An arginine on a surface loop, with a tyrosine and a histidine on loops nearby, marks this site on the DNA specificity subunit of a Lactobacillus amylovorus restriction modification system. All structures and binding effects described here are inferred by computation, and none has been observed in an experiment.

The target sequence, possibly a single domain of the subunit, is: MIKKFDEVFVDKTRLGKKIPKEEYKKKGKYIIIDQGKDKIAGFTDNEDGIFTDVPTIIFGDHTRIIKYIDKPFFLGADGVKVLKSKINNANYKYLYYALKAAYIPNTGYNRHFKWLKKVSINYPSFEKTKTNC

The starting design, a 94-residue minibinder, is: MSEEEREARKARRRLIRLAKILIKKVAGNPTLKAQAEAVLAMIEENRGTIDDFIDALDDVASLVPDRKFYDKFYNALFLVENGIFDESAIRALQ

Co-folded model of the target and the binder:
Amino acid sequence: MIKKFDEVFVDKTRLGKKIPKEEYKKKGKYIIIDQGKDKIAGFTDNEDGIFTDVPTIIFGDHTRIIKYIDKPFFLGADGVKVLKSKINNANYKYLYYALKAAYIPNTGYNRHFKWLKKVSINYPSFEKTKTNC
Amino acid sequence: MSEEEREARKARRRLIRLAKILIKKVAGNPTLKAQAEAVLAMIEENRGTIDDFIDALDDVASLVPDRKFYDKFYNALFLVENGIFDESAIRALQ
């Protein structure tokens, strides 16, 4: 079934605490996820403000990079969007690959989340997955 | 007034201030100035959602050739989007 982005996803970015880039450590208790190419941008020993509602999908607002994160984390510097699904018991691996396959235009060094929000998601039911062959 | 309406009014007031900062930044470019003024009018007349206003401001700000200004402006927009209204982001633009 084809669903609009806002039928599938909700932005939960405000529930995570951001760590300034100058505070990233090479070792620590908790991972930091930013919009850069590395899956893990750094570490922190901060205890307060960790995002725990995992798994989740991360979108880089300037980079268009999509990440799947299944461990509690802190947000890095600016540009990170944290996405949860409105679908009960959603298959987050499926959703991750669906977003990675979607076309997001590169409009330069600017916000891209507005384009991600225009993407349609094919989220098949279990029964429809069996019959689509 | 509900908490949601109160927060939305805070966000809109912050976005009006950011729009005015942007207009001042681009005053030497008639095309960008006109675009920024149109966005200010849209926000002041409440012709859209908070997300619409943020996206409209980013569209104009991203065309400013000063990358340091744009990064600061984006940060200010990002904080508003996430309900954070501290003054340090505004001071960084001035």
């Amino acid at each position: 079934m084809i669903k609009k982005f806002d039928e599938v996803f909700v932005d939960k970015t405000r529930l995570g605490k951001k760590i300034p880039k100058e505070e990233y450590k090479k070792k620590g208790k908790y991972i930091i996820i930013d919009q850069g190419k590395d899956k893990i941008a750094g570490f922190t020993d901060n205890e307060d403000g960790i995002f725990t509602d995992v798994p989740t999908i991360i979108f880089g607002d300037h980079t268009r990079i999509i990440k799947y994160i299944d461990k509690p984390f802190f947000l890095g510097a600016d540009g990170v969007k944290v996405l949860k699904s409105k679908i009960n018991n959603a298959n987050y691996k499926y959703l991750y690959y669906a977003l990675k396959a979607a076309y997001i235009p590169n409009t330069g060094y600017n916000r891209h989340f507005k384009w991600l929000k225009k993407v349609s998601i094919n989220y098949p039911s279990f029964e429809k997955t069996k019959t689509n062959c | 007034m509900s908490e949601e309406e109160r927060e939305a009014r805070k966000a809109r007031r912050r976005l009006i201030r950011l729009a005015k900062i942007l207009i001042k930044k681009v005053a030497g470019n008639p095309t960008l100035k006109a675009q920024a003024e149109a966005v200010l009018a849209m926000i002041e007349e409440n012709r859209g959602t908070i997300d619409d206003f943020i996206d409209a401001l980013d569209d104009v700000a991203s065309l400013v050739p000063d990358r340091k200004f744009y990064d600061k402006f984006y940060n200010a927009l990002f904080l508003v989007e996430n309900g954070i209204f501290d003054e340090s982001a505004i001071r960084a633009l001035q």

That arginine is the target's R111. Binder helix 3 meets it and the target's helical lysines K114 and K117, while helix 4 reaches from the target's Y109 past H62 to R14.

The first variant, Y74H+F78M, alters helix 4. The binder's Y74 hydrogen-bonds to the target's D61 and rests against H62, G79 and R111, while F78 lies against the target's K18 and G79. Predicted affinity decreases sharply, and no reliable binding pose emerges. Lost aromatic packing is a possible cause, but the two substitutions cannot be judged separately.

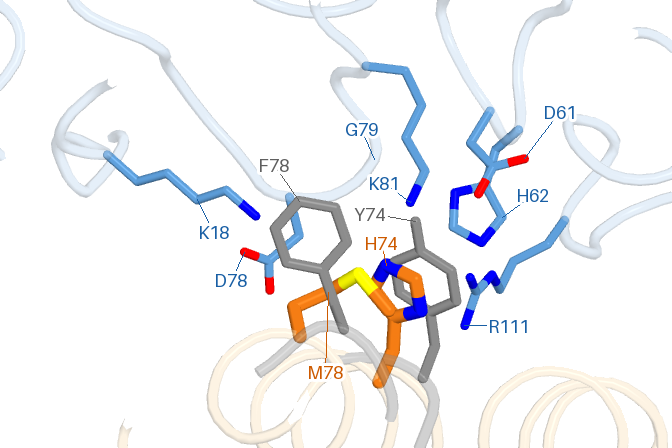
Y74H+F78M near the target's K18, D61, H62 and R111, with old side chains in gray, new ones in orange and target residues in blue. The close-ups each come from a single predicted structure, whose polar contacts are dashed; the description keeps to bonds found in a majority of the models.

In helix 3, D58I replaces an aspartate that lies against the target's R111 and hydrogen-bonds to its backbone. The variant is expected to be a much weaker binder than the starting design. Its placement is uncertain, but an isoleucine side chain cannot accept a hydrogen bond, which may explain the loss.

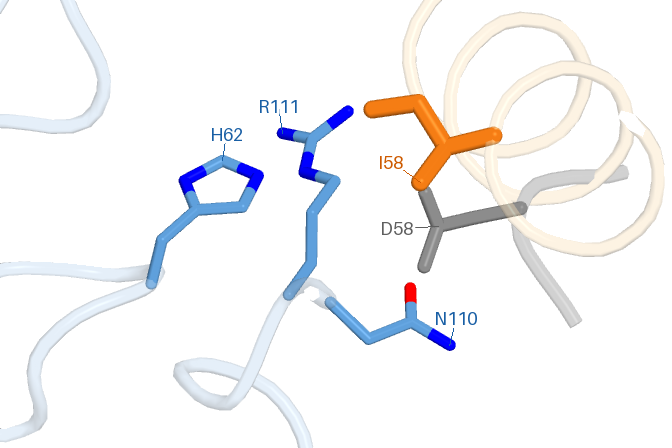
D58I beside the target's H62, N110 and R111.

D71F changes a helix 4 aspartate that hydrogen-bonds to the target's Y109. A large decrease in predicted affinity follows, with no dependable pose. Phenylalanine could in principle stack on a tyrosine, but here its bulk or lack of polarity seems to count against it.

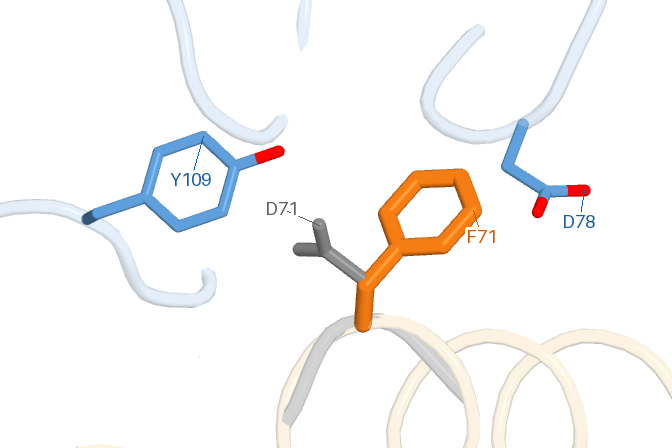
D71F, overlaid on the earlier pose, with the target's D78 and Y109.

D58E+D71E lengthens both aspartates, the partners of the target's R111 backbone and Y109, by one carbon. Predicted affinity decreases steeply, and the complex cannot be modelled with confidence. Since charge is preserved, side-chain length probably matters at one or both positions.

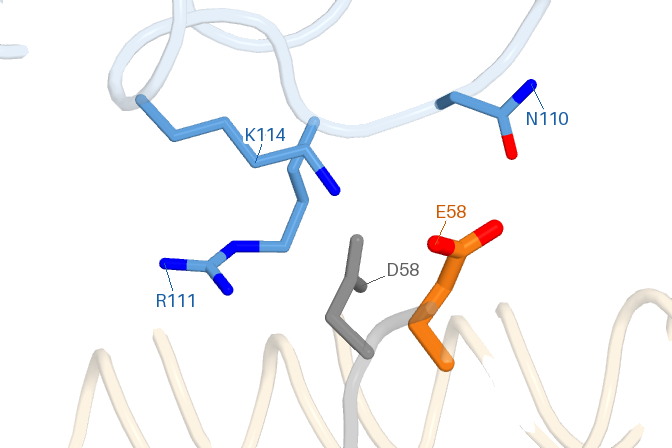
The D58E substitution with the target's N110, R111 and K114.

D55N puts an amide in place of a helix 3 aspartate that forms a salt bridge with the target's R111 and rests against K114. Predicted affinity increases, making this the best design so far. N55 hydrogen-bonds to R111 and still touches K114, while the binder's D51 gains a salt bridge with R111. Removing one charge from this acidic helix may let the neighboring groups share the arginine more favorably.

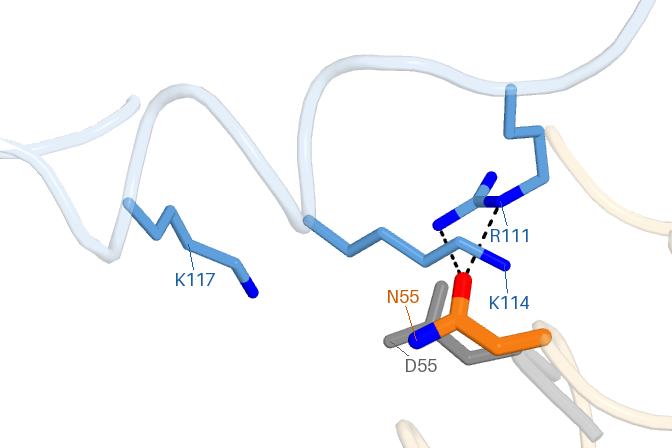
D55N with the target's R111, K114 and K117.

With N55 carried forward, E81W replaces a helix 4 glutamate that forms salt bridges with the target's K81 and R111 but also sits near the like-charged D11. The result is expected to be a far weaker binder, and its pose is unresolved. Relief from repulsion by D11 apparently does not make up for the salt bridges.

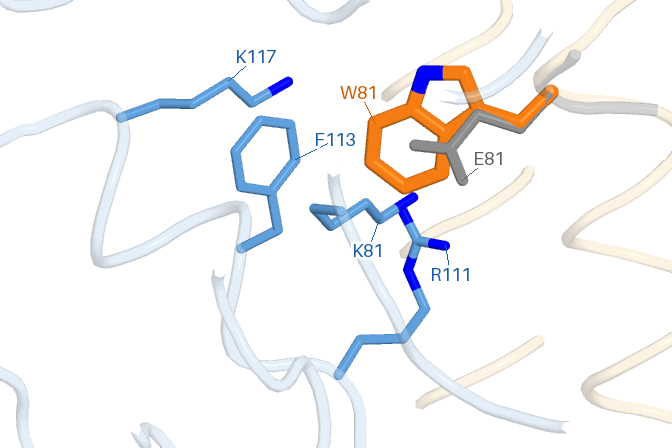
E81W, overlaid on the earlier pose, among the target's K81, R111, F113 and K117.

R67K swaps one positive residue for another in helix 4, where the binder's arginine lies against the target's Y109. Predicted affinity decreases. The lysine only grazes Y109, suggesting that arginine's flat guanidinium group covers the ring in a way that a small amine cannot.

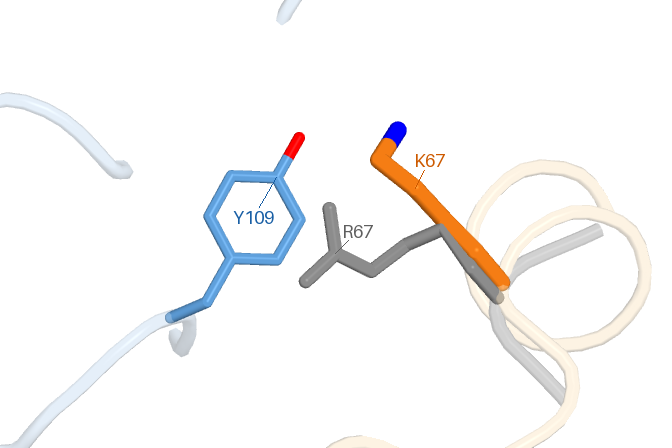
R67K next to the target's Y109.

E81M places a flexible, uncharged chain where the binder's glutamate pairs with the target's K81 and R111. Predicted affinity decreases greatly, with no convincing pose. Methionine is much slimmer than tryptophan, so the missing charge is a likelier common cause than bulk.

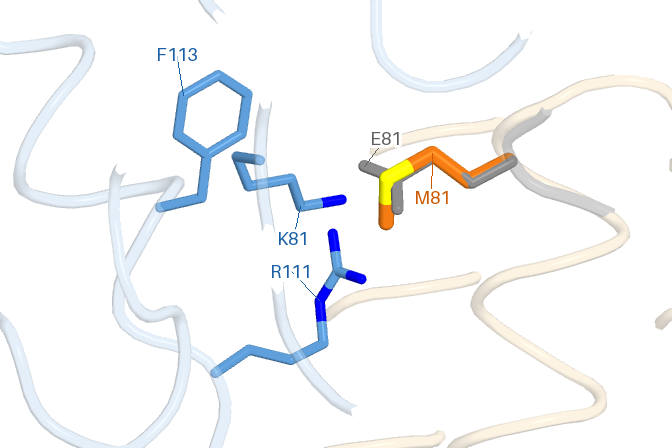
E81M, overlaid on the earlier pose, with the target's K81, R111 and F113.

Next door in helix 4, N82L changes an asparagine that rests on the target's R14, with hydrogen bonds involving the backbone of each partner. A much weaker binder is expected, and no trustworthy pose is found. Leucine is similar in size to asparagine, which points to a need for the polar amide.

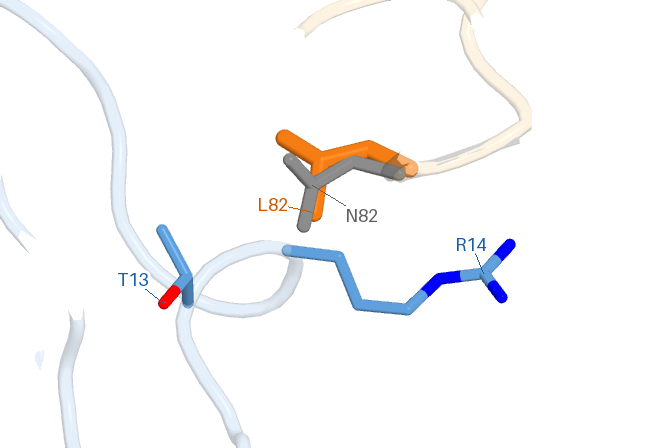
N82L, overlaid on the earlier pose, beside the target's T13 and R14.

Y74N shortens the binder residue that bonds to the target's D61 and touches H62, G79 and R111. The variant is expected to be a weaker binder, and its position on the target is uncertain. Asparagine can form hydrogen bonds, but probably lacks the reach and surface to replace the tyrosine.

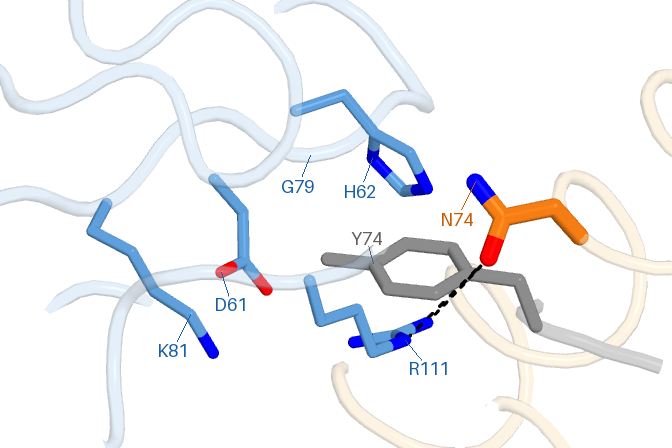
Y74N with the target's D61, H62, G79 and R111.

Y74K puts a long, positive side chain at the same position, where the tyrosine lies between the target's D61 and R111. Here predicted affinity decreases sharply, again without a settled pose. Lysine could pair with D61, but like asparagine it has no ring for packing, and it may also be repelled by R111.

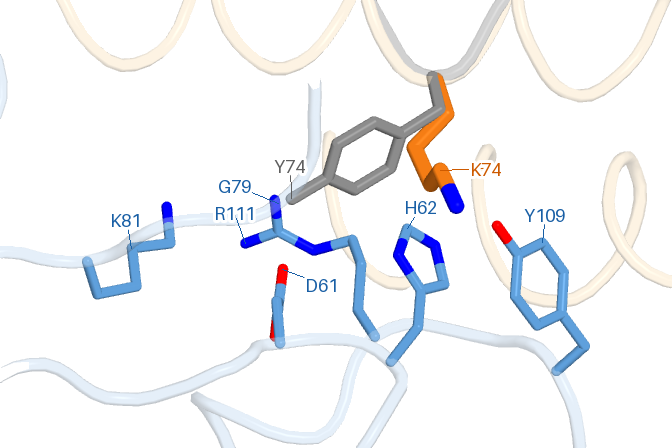
Y74K, overlaid on the earlier pose, with the target's D61, H62, K81 and R111.

E81L+N82F makes neighboring binder positions hydrophobic, replacing the partner of the target's K81 and R111 and the partner of its R14. The decrease in predicted affinity is large, and no reliable complex results. This fits the single hydrophobic substitutions at both positions, although the share of each is unknown.

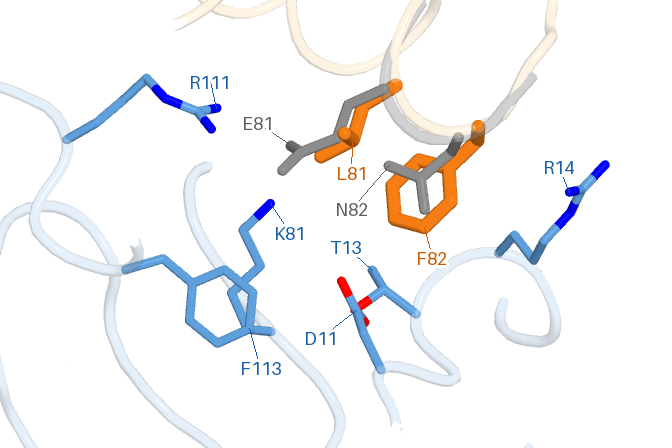
E81L+N82F, overlaid on the earlier pose, with the target's D11, R14, K81 and R111.

Back in helix 3, D58F sets an aromatic ring where the aspartate bonds to the backbone of the target's R111. This is expected to be a far weaker binder, with no clear pose. Any stacking against the arginine seems a poor exchange for the hydrogen bond.

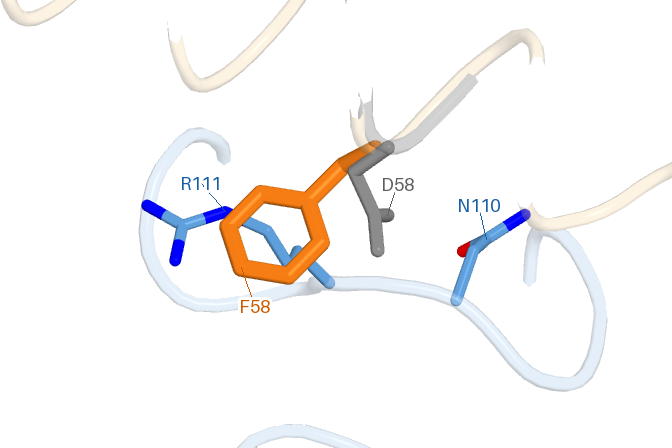
D58F, overlaid on the earlier pose, beside the target's N110 and R111.

D58W+D59L replaces that same backbone partner along with the binder's D59, which forms a salt bridge with the target's K114. Predicted affinity decreases heavily, and the binder cannot be placed reliably. The other results at position 58 suggest that D58W could be enough to cause this, so the value of D59 remains open.

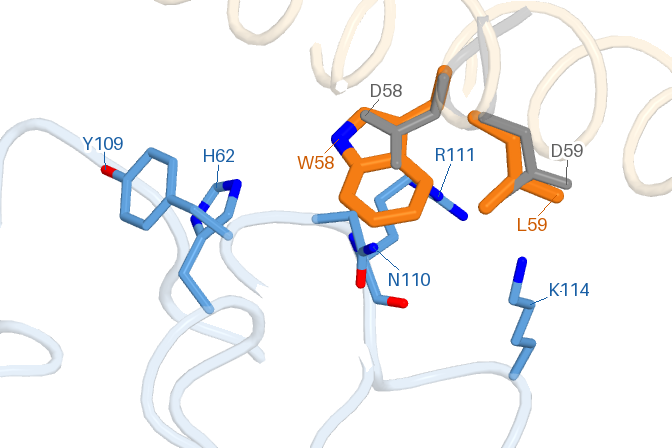
D58W+D59L, overlaid on the earlier pose, with the target's N110, R111 and K114.

E81R reverses the charge of the binder residue that bridges the target's K81 and R111 near D11. A much weaker binder is expected, with its pose left in doubt. Arginine might attract D11, but would face positive neighbors. Every replacement tried here removes the carboxylate, which appears to be what the position needs.

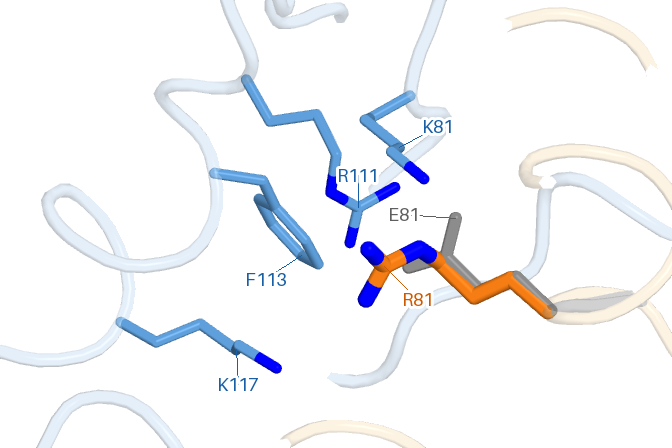
E81R, overlaid on the earlier pose, among the target's K81, R111, F113 and K117.

N82Q adds a carbon to the binder amide that bonds to and rests on the target's R14. Predicted affinity increases, and N55 with Q82 becomes the best design so far. Q82 still lies against R14 and bonds to it through its own backbone, and it gains a hydrogen bond to the target's D11. The bond to the R14 backbone disappears, as does one between the binder's N75 and the target's K18. Keeping an amide while reaching D11 probably outweighs these losses.

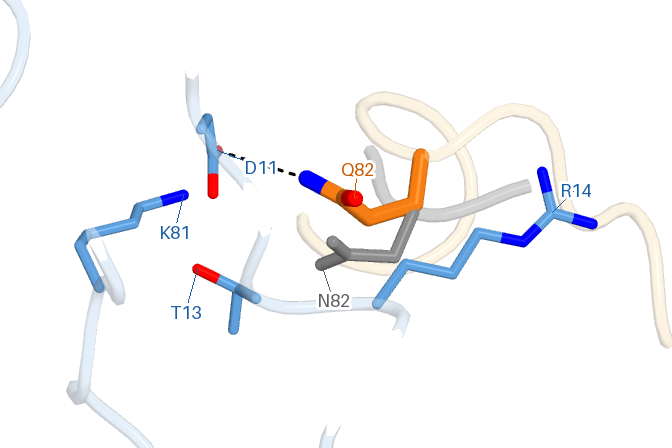
N82Q with the target's D11, T13, R14 and K81.

R14L+F78S changes the binder's own R14, in helix 1 and without lasting target contact, and its F78, which now rests on the target's T13 and K18. The variant is expected to be a much stronger binder, and both substitutions are kept. L14 makes no lasting contact either, S78 only brushes the target's R111, and the binder's D51 loses its salt bridge to R111. These contacts do not explain the gain, and neither substitution can be credited alone.

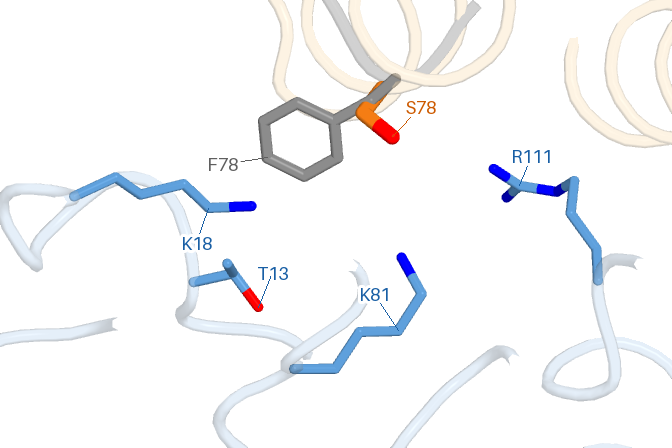
F78S with the target's T13, K18, K81 and R111.

The best design overall is R14L+D55N+F78S+N82Q. Its interface is modelled with confidence, and its predicted affinity is far higher than that of the starting design.

Its sequence is: MSEEEREARKARRLLIRLAKILIKKVAGNPTLKAQAEAVLAMIEENRGTIDDFINALDDVASLVPDRKFYDKFYNALSLVEQGIFDESAIRALQ

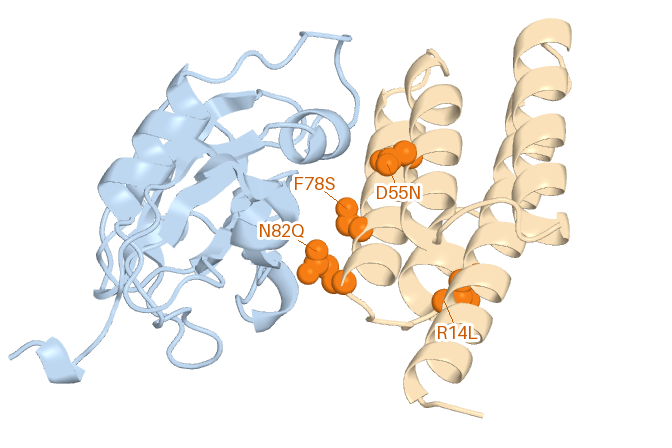
The final complex, with the target in pale blue, the binder in pale orange and side chains that differ from the start as orange spheres.

The predictions favor a binder that surrounds the target's R111 with well-fitted polar groups: a short aspartate at binder position 58 for its backbone, a glutamate at 81 that also pairs with the target's K81, and a neutral asparagine at 55. They favor tyrosine at 74 for the target's D61 and H62, arginine at 67 against its Y109, and glutamine at 82 reaching its D11 and R14. Serine at 78 and leucine at 14 are supported only as a pair. The binder's D51, I54, D59, S62 and Y70 complete the modelled interface, though none was tested alone.

The predictions argue against hydrophobic side chains at binder positions 58, 81 and 82, a positive charge at 81, lysine at 67 and loss of the ring at 74. Phenylalanine at 71 is also disfavored, even though D71 is no longer among the final design's contacts.